A helical minibinder on a Tubby C-terminal domain

The surface covered by this binder has two parts. One is a largely greasy helix, presenting valines, a leucine, a tyrosine and an arginine. Beside it lies a more polar patch of loops and strands. Both belong to a Tubby C-terminal domain-containing protein from Staphylococcaceae.

The target sequence was MYKYRVYNKYSTKISQIENEQKECIGYIRKFYKNVLERVVDYVGNANLINRFEVLNSNQEVVFRAKRGNPFRWKKYHVEYYYKDETFEFEMIQKDFLKVTNITEFSFNGKNYSMEQTFGAWAELIDKESGKTIAKWKIKFVSPFYGNLEVLDEEYEEYRLFLLGIFHAYFYGK

The starting minibinder, 79 residues long, was QTAESLIALIIFIFKGYVLSRADYEKNRDNYISAVEDGASEEEIDDAEDLKIMSYQNSELIKNELIKQLIYFKEFLKSQ

Co-folded model of the target and the binder:
């Protein structure tokens, strides 16, 4: 179980990601390229600009996500940096049913589905096996905390990547 | 670059400043209410952090606005 503070939609304050022993394992934040992006986001009621990054405990960026064109179907461009490789893919809205949020993507030769019914834990599912790999949820009362649970131990080394994709797709707009 | 495009940019940034200032004032009022209502230490600390961050956000946008106004003044001199 990993836990982190979630600030308001305009905040670029960094959050520490803690394990069950309250040890810091990394960091997450929203960021803007410049002050003009910040202005755009205020004018667009935080619906136009979303950029997230996750850092390891050495404060090195390991994950970035960026919202695609805000006037099109929801899309996040993902970059993940692991062992001197860069993995890139897109999380594109797959289901137009407004109650269920679904995206699908391929990573490292496998196909995944990531989905959330409103108010429930979001789940990452291996499409071949049907196995739930991880789940994620935000506490609905202030102060807001995000929670990640890695269910498949083989994915524990990807915990910062998992946190990044859940946060970007389900907390981001 | 034209005077019209610079004016449009300034107006856009000013709108952003007004909205960011409103966000700060809301967060300031929420902080004051949390203290007056005897909210938990955690709730008061969270409200204070939001107040400070939103103030800093509004100041960043204000400084950008001032910078663009100075640039516009210099642009007019070069015409």
């Amino acid at each position: 179980m990993y836990k982190y503070r979630v600030y308001n939609k305009y905040s670029t304050k960094i959050s520490q990601i803690e394990n069950e022993q309250k040890e810091c394992i990394g960091y997450i934040r929203k960021f803007y390229k410049n002050v003009l992006e910040r202005v755009v986001d205020y004018v667009g009621n935080a619906n136009l600009i979303n950029r997230f990054e996750v850092l390891n405990s050495n404060q090195e960026v390991v994950f970035r996500a960026k919202r695609g064109n805000p006037f099109r179907w929801k899309k996040y461009h993902v970059e993940y940096y692991y062992k001197d490789e860069t993995f890139e893919f897109e999380m594109i809205q797959k289901d137009f049913l407004k109650v269920t949020n679904i995206t699908e993507f391929s990573f490292n030769g496998k196909n995944y589905s990531m989905e959330q019914t409103f108010g429930a834990w979001a789940e990452l599912i291996d499409k071949e096996s049907g196995k739930t790999i991880a789940k994620w949820k935000i506490k609905f009362v202030s102060p807001f905390y995000g929670n990640l649970e890695v269910l498949d131990e083989e994915y524990e080394e990807y915990r910062l990547f998992l946190l990044g994709i859940f946060h970007a797709y389900f907390y981001g707009k | 670059q034209t005077a019209e495009s610079l004016i449009a940019l300034i107006i856009f940034i000013f709108k952003g400043y007004v909205l960011s200032r409103a966000d700060y004032e809301k967060n300031r009022d929420n902080y004051i209410s949390a203290v007056e209502d005897g909210a938990s230490e955690e709730e008061i600390d969270d409200a204070e952090d939001l107040k400070i961050m939103s103030y800093q956000n509004s100041e960043l946008i204000k400084n950008e606005l001032i910078k663009q106004l100075i640039y516009f003044k210099e642009f007019l001199k070069s015409q």

Every structure and every statement about binding here came from computational prediction, and none from experiment. Each candidate was built from the current lead, the best design up to that point, and compared with it.

We began with F12L, in the binder's first helix, where Phe12 lay against the target's Val39, Val40 and Val43. Through this change, predicted affinity held steady. Leucine kept Val39 and Val43 but let go of Val40, and the binder's Ile13 slipped off the target's Leu36. A smaller hydrophobic group apparently covered enough of the patch, but the lead stayed as it was.

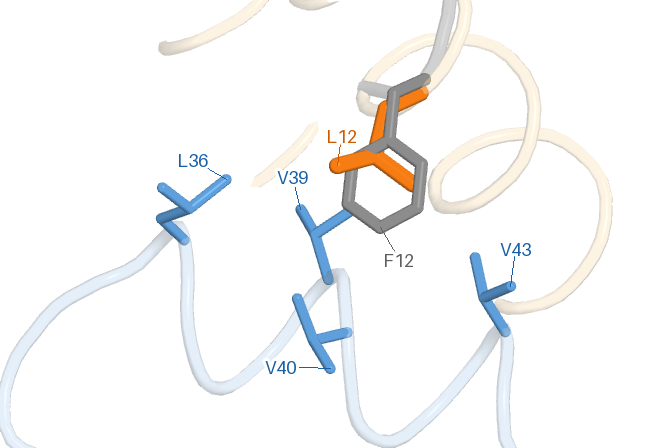
F12L beside the target's Leu36, Val39, Val40 and Val43, with the old side chain gray, the new one orange and target residues blue. Dashes in these pictures mark polar contacts in a single prediction; some don't hold up in repeat predictions, and the text doesn't count them.

Further along that helix, L19F replaced a leucine resting on the target's Tyr42 and Val43. Were it adopted, the model said, the target would be held equally tightly. The ring reached the same residues, while the binder's Lys15 lost touch with Val43. The extra bulk seemed to buy nothing, and leucine stayed.

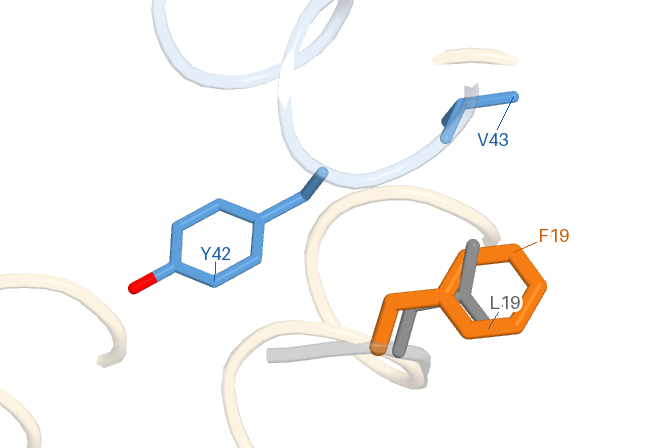
L19F with the target's Tyr42 and Val43.

In the second helix, D46Q altered an aspartate that formed a salt bridge with the target's Arg5. When we made this change, predicted binding went up. Glutamine hydrogen-bonded to the target backbone at Val6 and Phe144 and leaned against Tyr7 and Pro143. The binder's Asp45 took over the bridge to Arg5, and its Glu42 and Glu43 made new contacts with the target's Tyr145 and Pro143, respectively. The longer amide probably helped by reaching the backbone while a neighbour looked after the charge. This became the current lead.

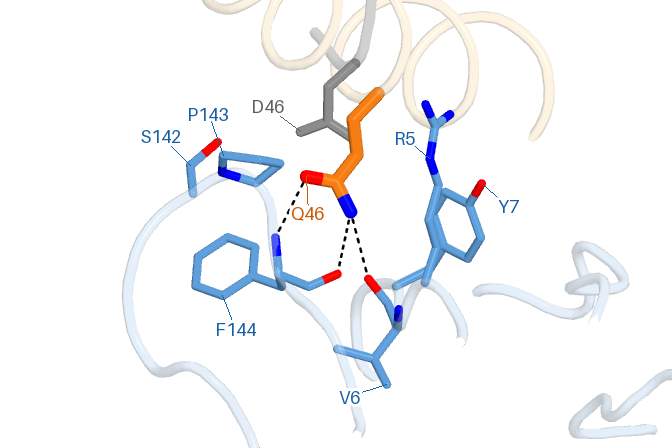
D46Q among the target's Arg5, Val6, Tyr7, Ser142, Pro143 and Phe144.

The binder was next changed by D23F, at a first-helix aspartate touching the target's Tyr10 and Tyr42. What followed for computed binding was impairment. The binder settled in a different pose, with the new ring against the target's Phe144. Perhaps a large aromatic group could not fit where the short acid had been. We kept the aspartate.

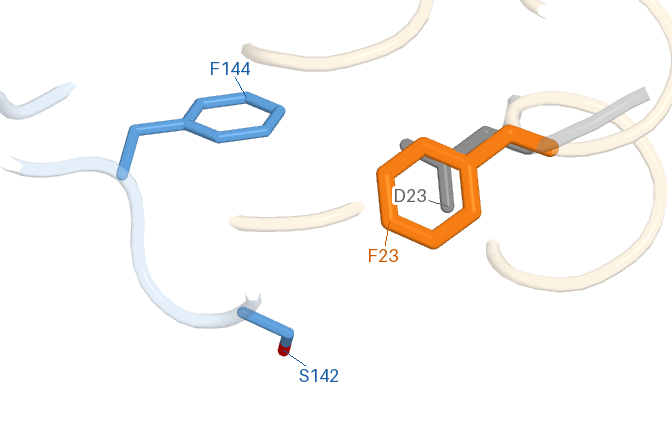
D23F near the target's Ser142 and Phe144, with the lead overlaid on the candidate's pose.

One turn back, S20F replaced a serine lying against the target's Tyr42. This variant was predicted to engage the target far less strongly than the lead did. The model could not place it with confidence, so there were no new contacts to interpret. A plausible reading is that only a small side chain fits so close to the tyrosine. Serine remained.

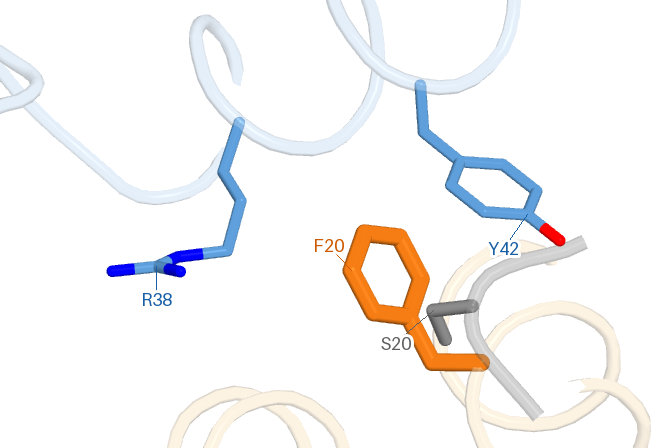
S20F with the target's Arg38 and Tyr42.

The next candidate combined L50N and M53D in the second helix. Leu50 had touched the target's Tyr7 and Asn8, and Met53 its Ser11 and Lys13. For this variant, the predicted strength of binding grew greatly. Asn50 hydrogen-bonded to the backbone of Asn8, and Asp53 to Ser11. Smaller contacts shifted too, and the binder's Asn57 gave up its hydrogen bonds to the target's Tyr10 and Tyr42. Polar groups probably suited this polar loop better than greasy ones, though we could not divide the credit between the changes. Both went into the current lead.

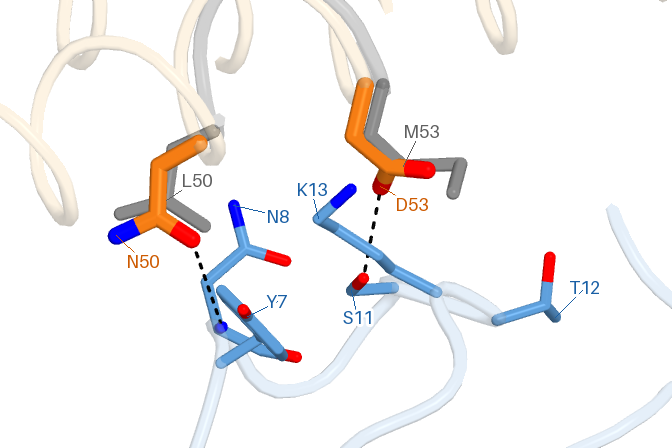
L50N and M53D along the target's Tyr7, Asn8, Ser11, Thr12 and Lys13.

K26E reversed the charge of a first-helix lysine that had no lasting contact with the target. With the binder modified this way, modelled affinity was about the same. Glutamate found no steady partner either, which likely explains the indifference, and the change was left behind.

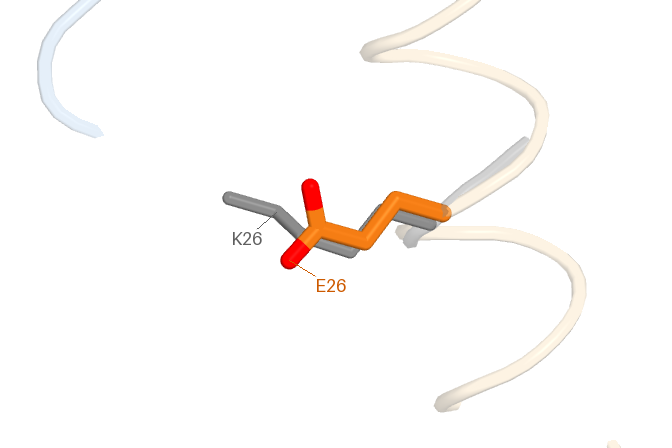
K26E, with no target residue near enough to be drawn.

Q46D then restored the original aspartate, removing a glutamine that bonded to the target backbone at Val6 and Phe144 and touched Pro143 and Phe144. With it adopted, the target was expected to be held about as tightly. Aspartate regained the salt bridge to Arg5, touched Pro143 and hydrogen-bonded to Ser142, while the binder's Glu42 and Glu43 lost some contacts. Glutamine's earlier advantage thus seemed to depend on its surroundings, which now included Asn50 and Asp53. The lead kept Gln46.

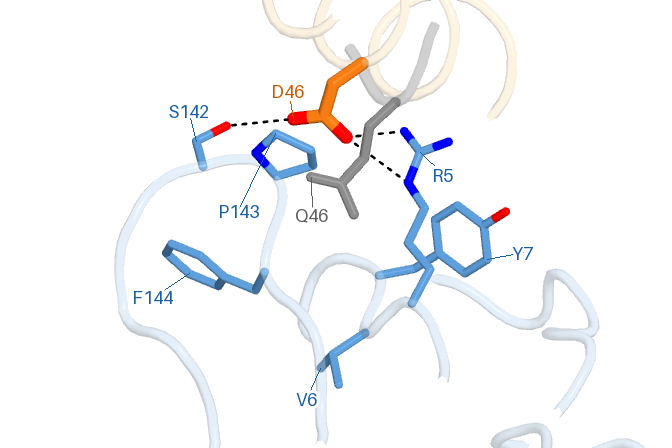
Q46D among the target's Arg5, Val6, Tyr7, Ser142, Pro143 and Phe144.

E43P and E64L came together, far apart on the second helix. Glu43 had touched the target's Ser142 and Pro143, and Glu64 its Val35. When both changes were made, computed binding went down sharply. Yet each new residue kept its predecessor's partners, and little shifted elsewhere, so the contacts did not explain the drop. Proline may have strained the helix, or the acid at 64 may have mattered. Neither change was kept.

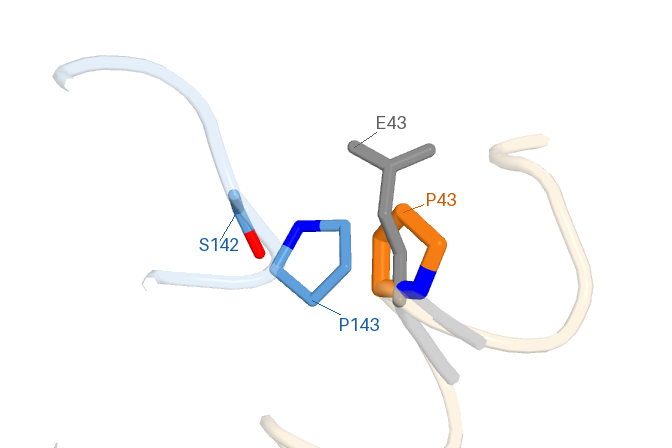
E43P beside the target's Ser142 and Pro143.

With I61Y, the binder was changed at a second-helix isoleucine nestled among the target's Arg38, Val39 and Tyr42. The predicted consequence was severe impairment. The binder took another pose, with the tyrosine against the target's Phe118 and Phe140, outside the original site. The ring was probably a poor fit for the space isoleucine had filled, and the candidate was dropped.

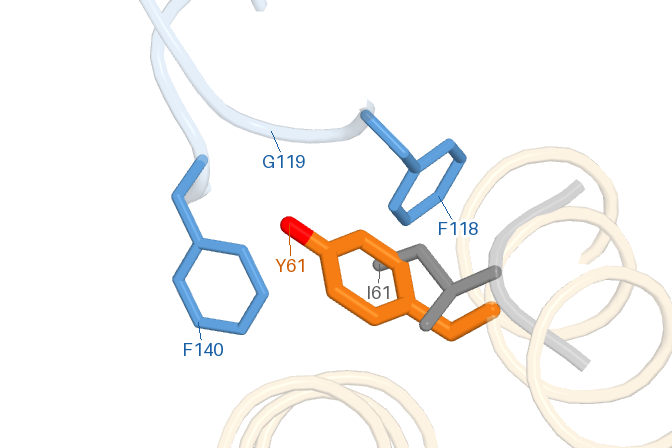
I61Y near the target's Phe118, Gly119 and Phe140, with the lead overlaid on the candidate's pose.

E64Q exchanged acid for amide at the glutamate that touched the target's Val35. In the model, this variant engaged the target much less strongly than the lead. The pose differed, and glutamine lay against the target's Phe118. Since the side chains are nearly the same shape, the charge may have helped favor the original pose, although a contact with valine did not show how. Glutamate stayed.

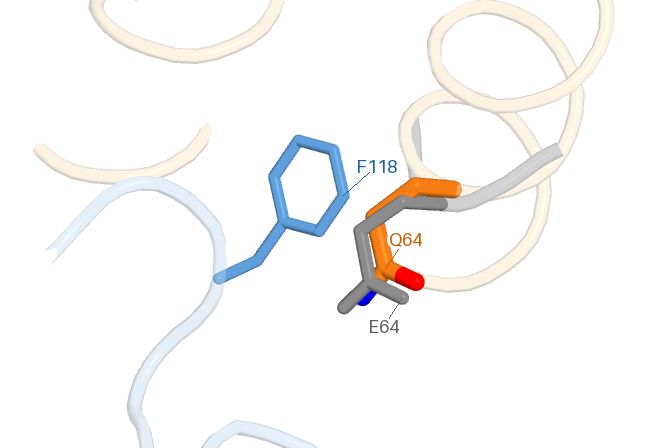
E64Q near the target's Phe118, with the lead overlaid on the candidate's pose.

E43L put a hydrophobic residue in place of the glutamate beside the target's Ser142 and Pro143. For this variant, the computed strength of binding persisted. Leucine touched the same residues. The binder's Gln46 and Asn50 gained hydrogen bonds to the target's Arg5, while its Asp45 lost the salt bridge there. Position 43 apparently did not need its charge, but the lead was unchanged.

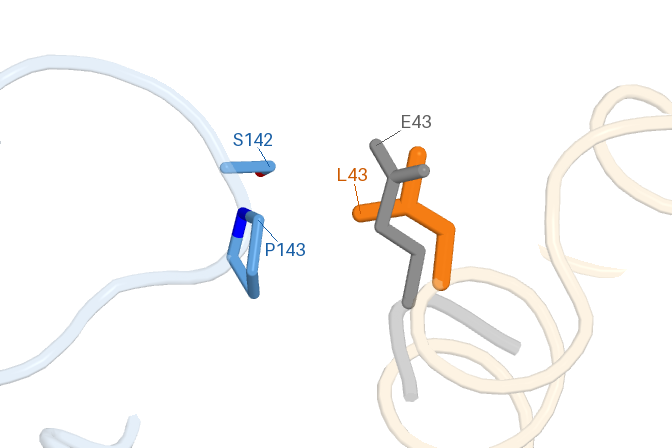
E43L beside the target's Ser142 and Pro143.

Q46S shortened the glutamine that reached the target backbone at Val6 and Phe144. Through this change, expected affinity held roughly level. Serine hydrogen-bonded to the target's Arg5 and touched Pro143, although the binder's Glu43 lost its contacts and Asp45 its salt bridge. In this background, several polar side chains seemed able to find a partner from position 46. Glutamine was retained.

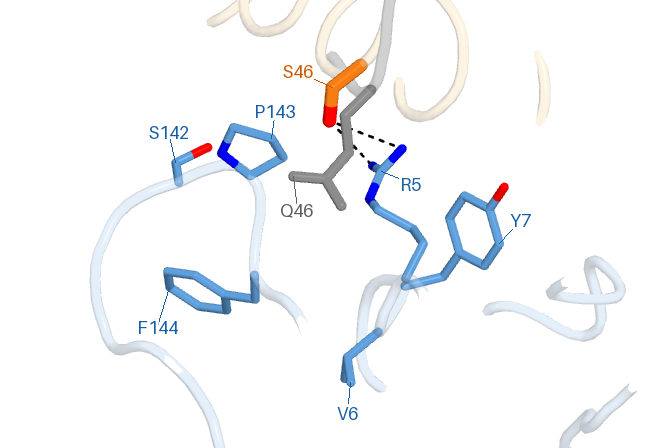
Q46S among the target's Arg5, Val6, Tyr7, Ser142, Pro143 and Phe144.

E64P placed proline at the second-helix glutamate next to the target's Val35. Were it adopted, the target would be held far more weakly, by prediction. No reliable pose emerged. Proline lacks the backbone hydrogen a helix needs and may have bent it, but glutamine had also fared badly here, so losing the acid could have been enough. We set it aside.

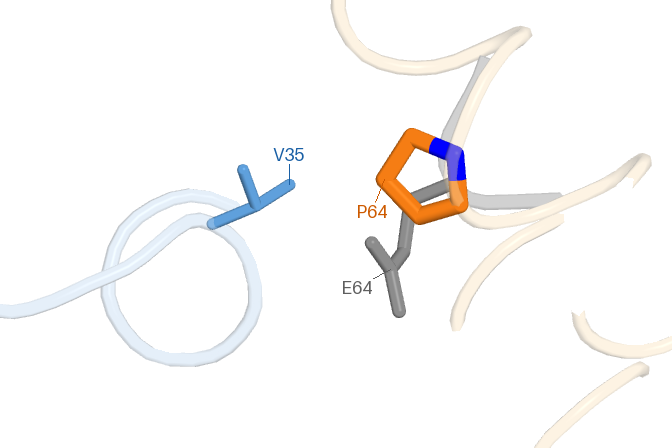
E64P near the target's Val35, with the candidate overlaid on the lead's pose.

S54R introduced a long, positive side chain at a second-helix serine with no steady partner on the target. When we made it, modelled binding went down. Arginine lay against the target's Tyr10 and hydrogen-bonded to its backbone and to Tyr42, but it also came close to the target's Arg38. Repulsion between those positive charges probably outweighed the added bonds, and serine stayed.

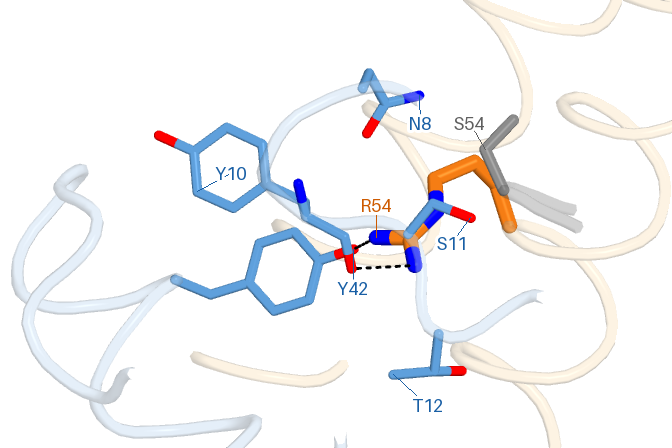
S54R with the target's Asn8, Tyr10, Ser11, Thr12 and Tyr42.

The binder was then changed by E42Q, at a second-helix glutamate that touched the target's Pro143 and Tyr145 and hydrogen-bonded to the latter. What followed for predicted binding was enhancement. Glutamine kept only Pro143, so its own contacts did not explain the gain. Around the target's Arg5, however, the binder's Gln46 backbone and Asn50 formed hydrogen bonds and Asp49 moved into contact, while Asp45 lost its bridge. That rearrangement may have contributed, although a similar one with E43L had brought no benefit. This became the current lead.

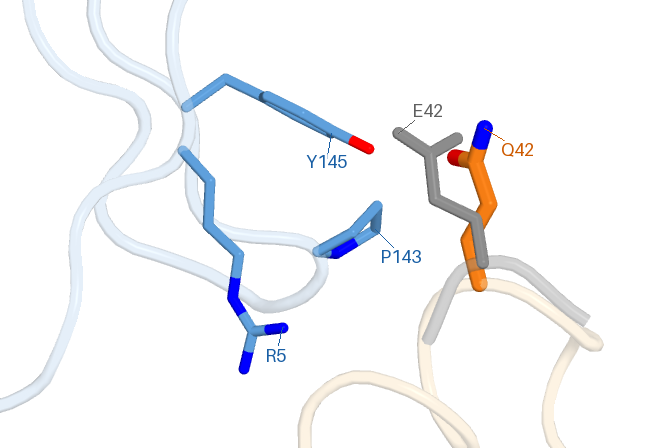
E42Q with the target's Arg5, Pro143 and Tyr145.

I61M offered a flexible, unbranched chain in place of the isoleucine among the target's Arg38, Val39 and Tyr42. This variant was computed to engage the target far less strongly than the lead. As with tyrosine, the pose changed and the new residue met the target's Phe118 and Phe140. Being hydrophobic was apparently not enough, and the compact, branched shape likely mattered. Isoleucine remained.

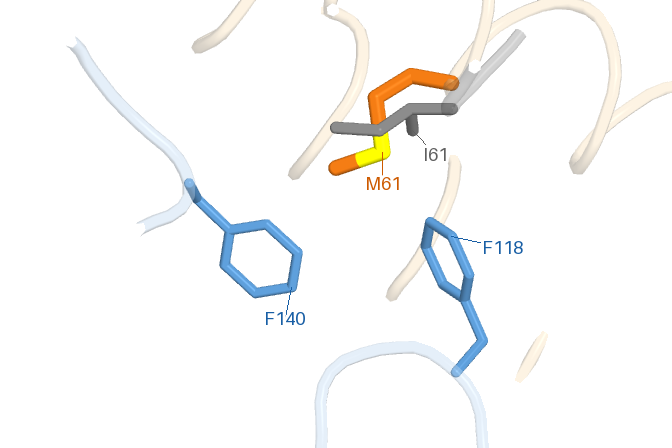
I61M near the target's Phe118 and Phe140, with the lead overlaid on the candidate's pose.

Q42L and N57Q were made together in the second helix. Gln42 had touched the target's Pro143, and Asn57 had lain against its Arg38 and hydrogen-bonded to it. For this variant, the predicted strength of binding shrank. Leu42 touched both Pro143 and Tyr145, while Gln57 kept the bond to Arg38, added one to Tyr42 and reached Tyr10. These richer contacts did not account for the loss, and neither change could be blamed alone. Both were discarded.

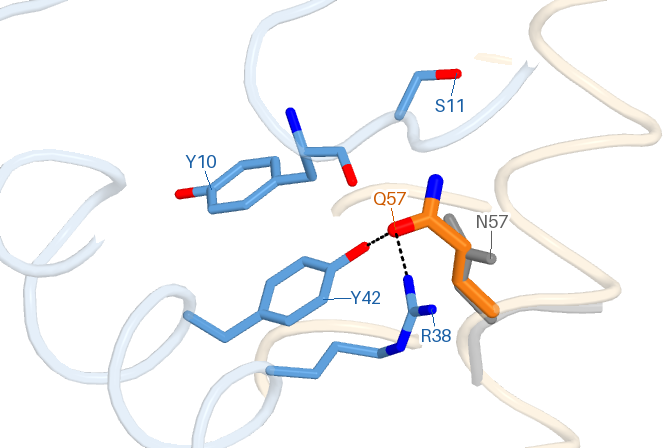
N57Q with the target's Tyr10, Ser11, Arg38 and Tyr42.

The best design overall therefore carried E42Q, D46Q, L50N and M53D. It was predicted to bind far better than the starting design, with a confidently modelled interface.

Its sequence was QTAESLIALIIFIFKGYVLSRADYEKNRDNYISAVEDGASEQEIDQAEDNKIDSYQNSELIKNELIKQLIYFKEFLKSQ

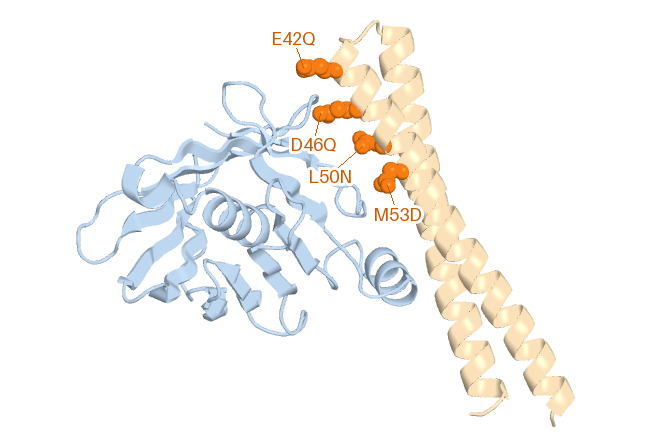
The final complex, with the target pale blue, the binder pale orange and the side chains that differ from the start shown as orange spheres.

So what does this target want? Against its helix, the predictions favored hydrophobic cover from binder positions 12, 13, 19 and 61, with leucine or phenylalanine acceptable at 12 and 19, and isoleucine preferred at 61. They favored small Ser20 and short Asp23 beside the target's Tyr42, and glutamate at 64 beside its Val35. The binder's Asn57 stayed as a hydrogen-bonding partner for the target's Arg38.

Against the loops and strands, the predictions favored polar side chains. The binder's Asn50 and Asp53, introduced as a pair, ended up bonded to the target's Arg5 and Ser11, with Asp49 supplying a salt bridge to Arg5. Glutamine was preferred to glutamate at 42. Position 46 accepted glutamine, aspartate or serine once that pair was present, and 43 accepted leucine as well as glutamate.

The predictions argued against phenylalanine at 20 or 23, tyrosine or methionine at 61, replacing the acid at 64, proline in the second helix, and a positive charge at 54 near the target's Arg38. Extra contacts alone were no guarantee of stronger predicted binding.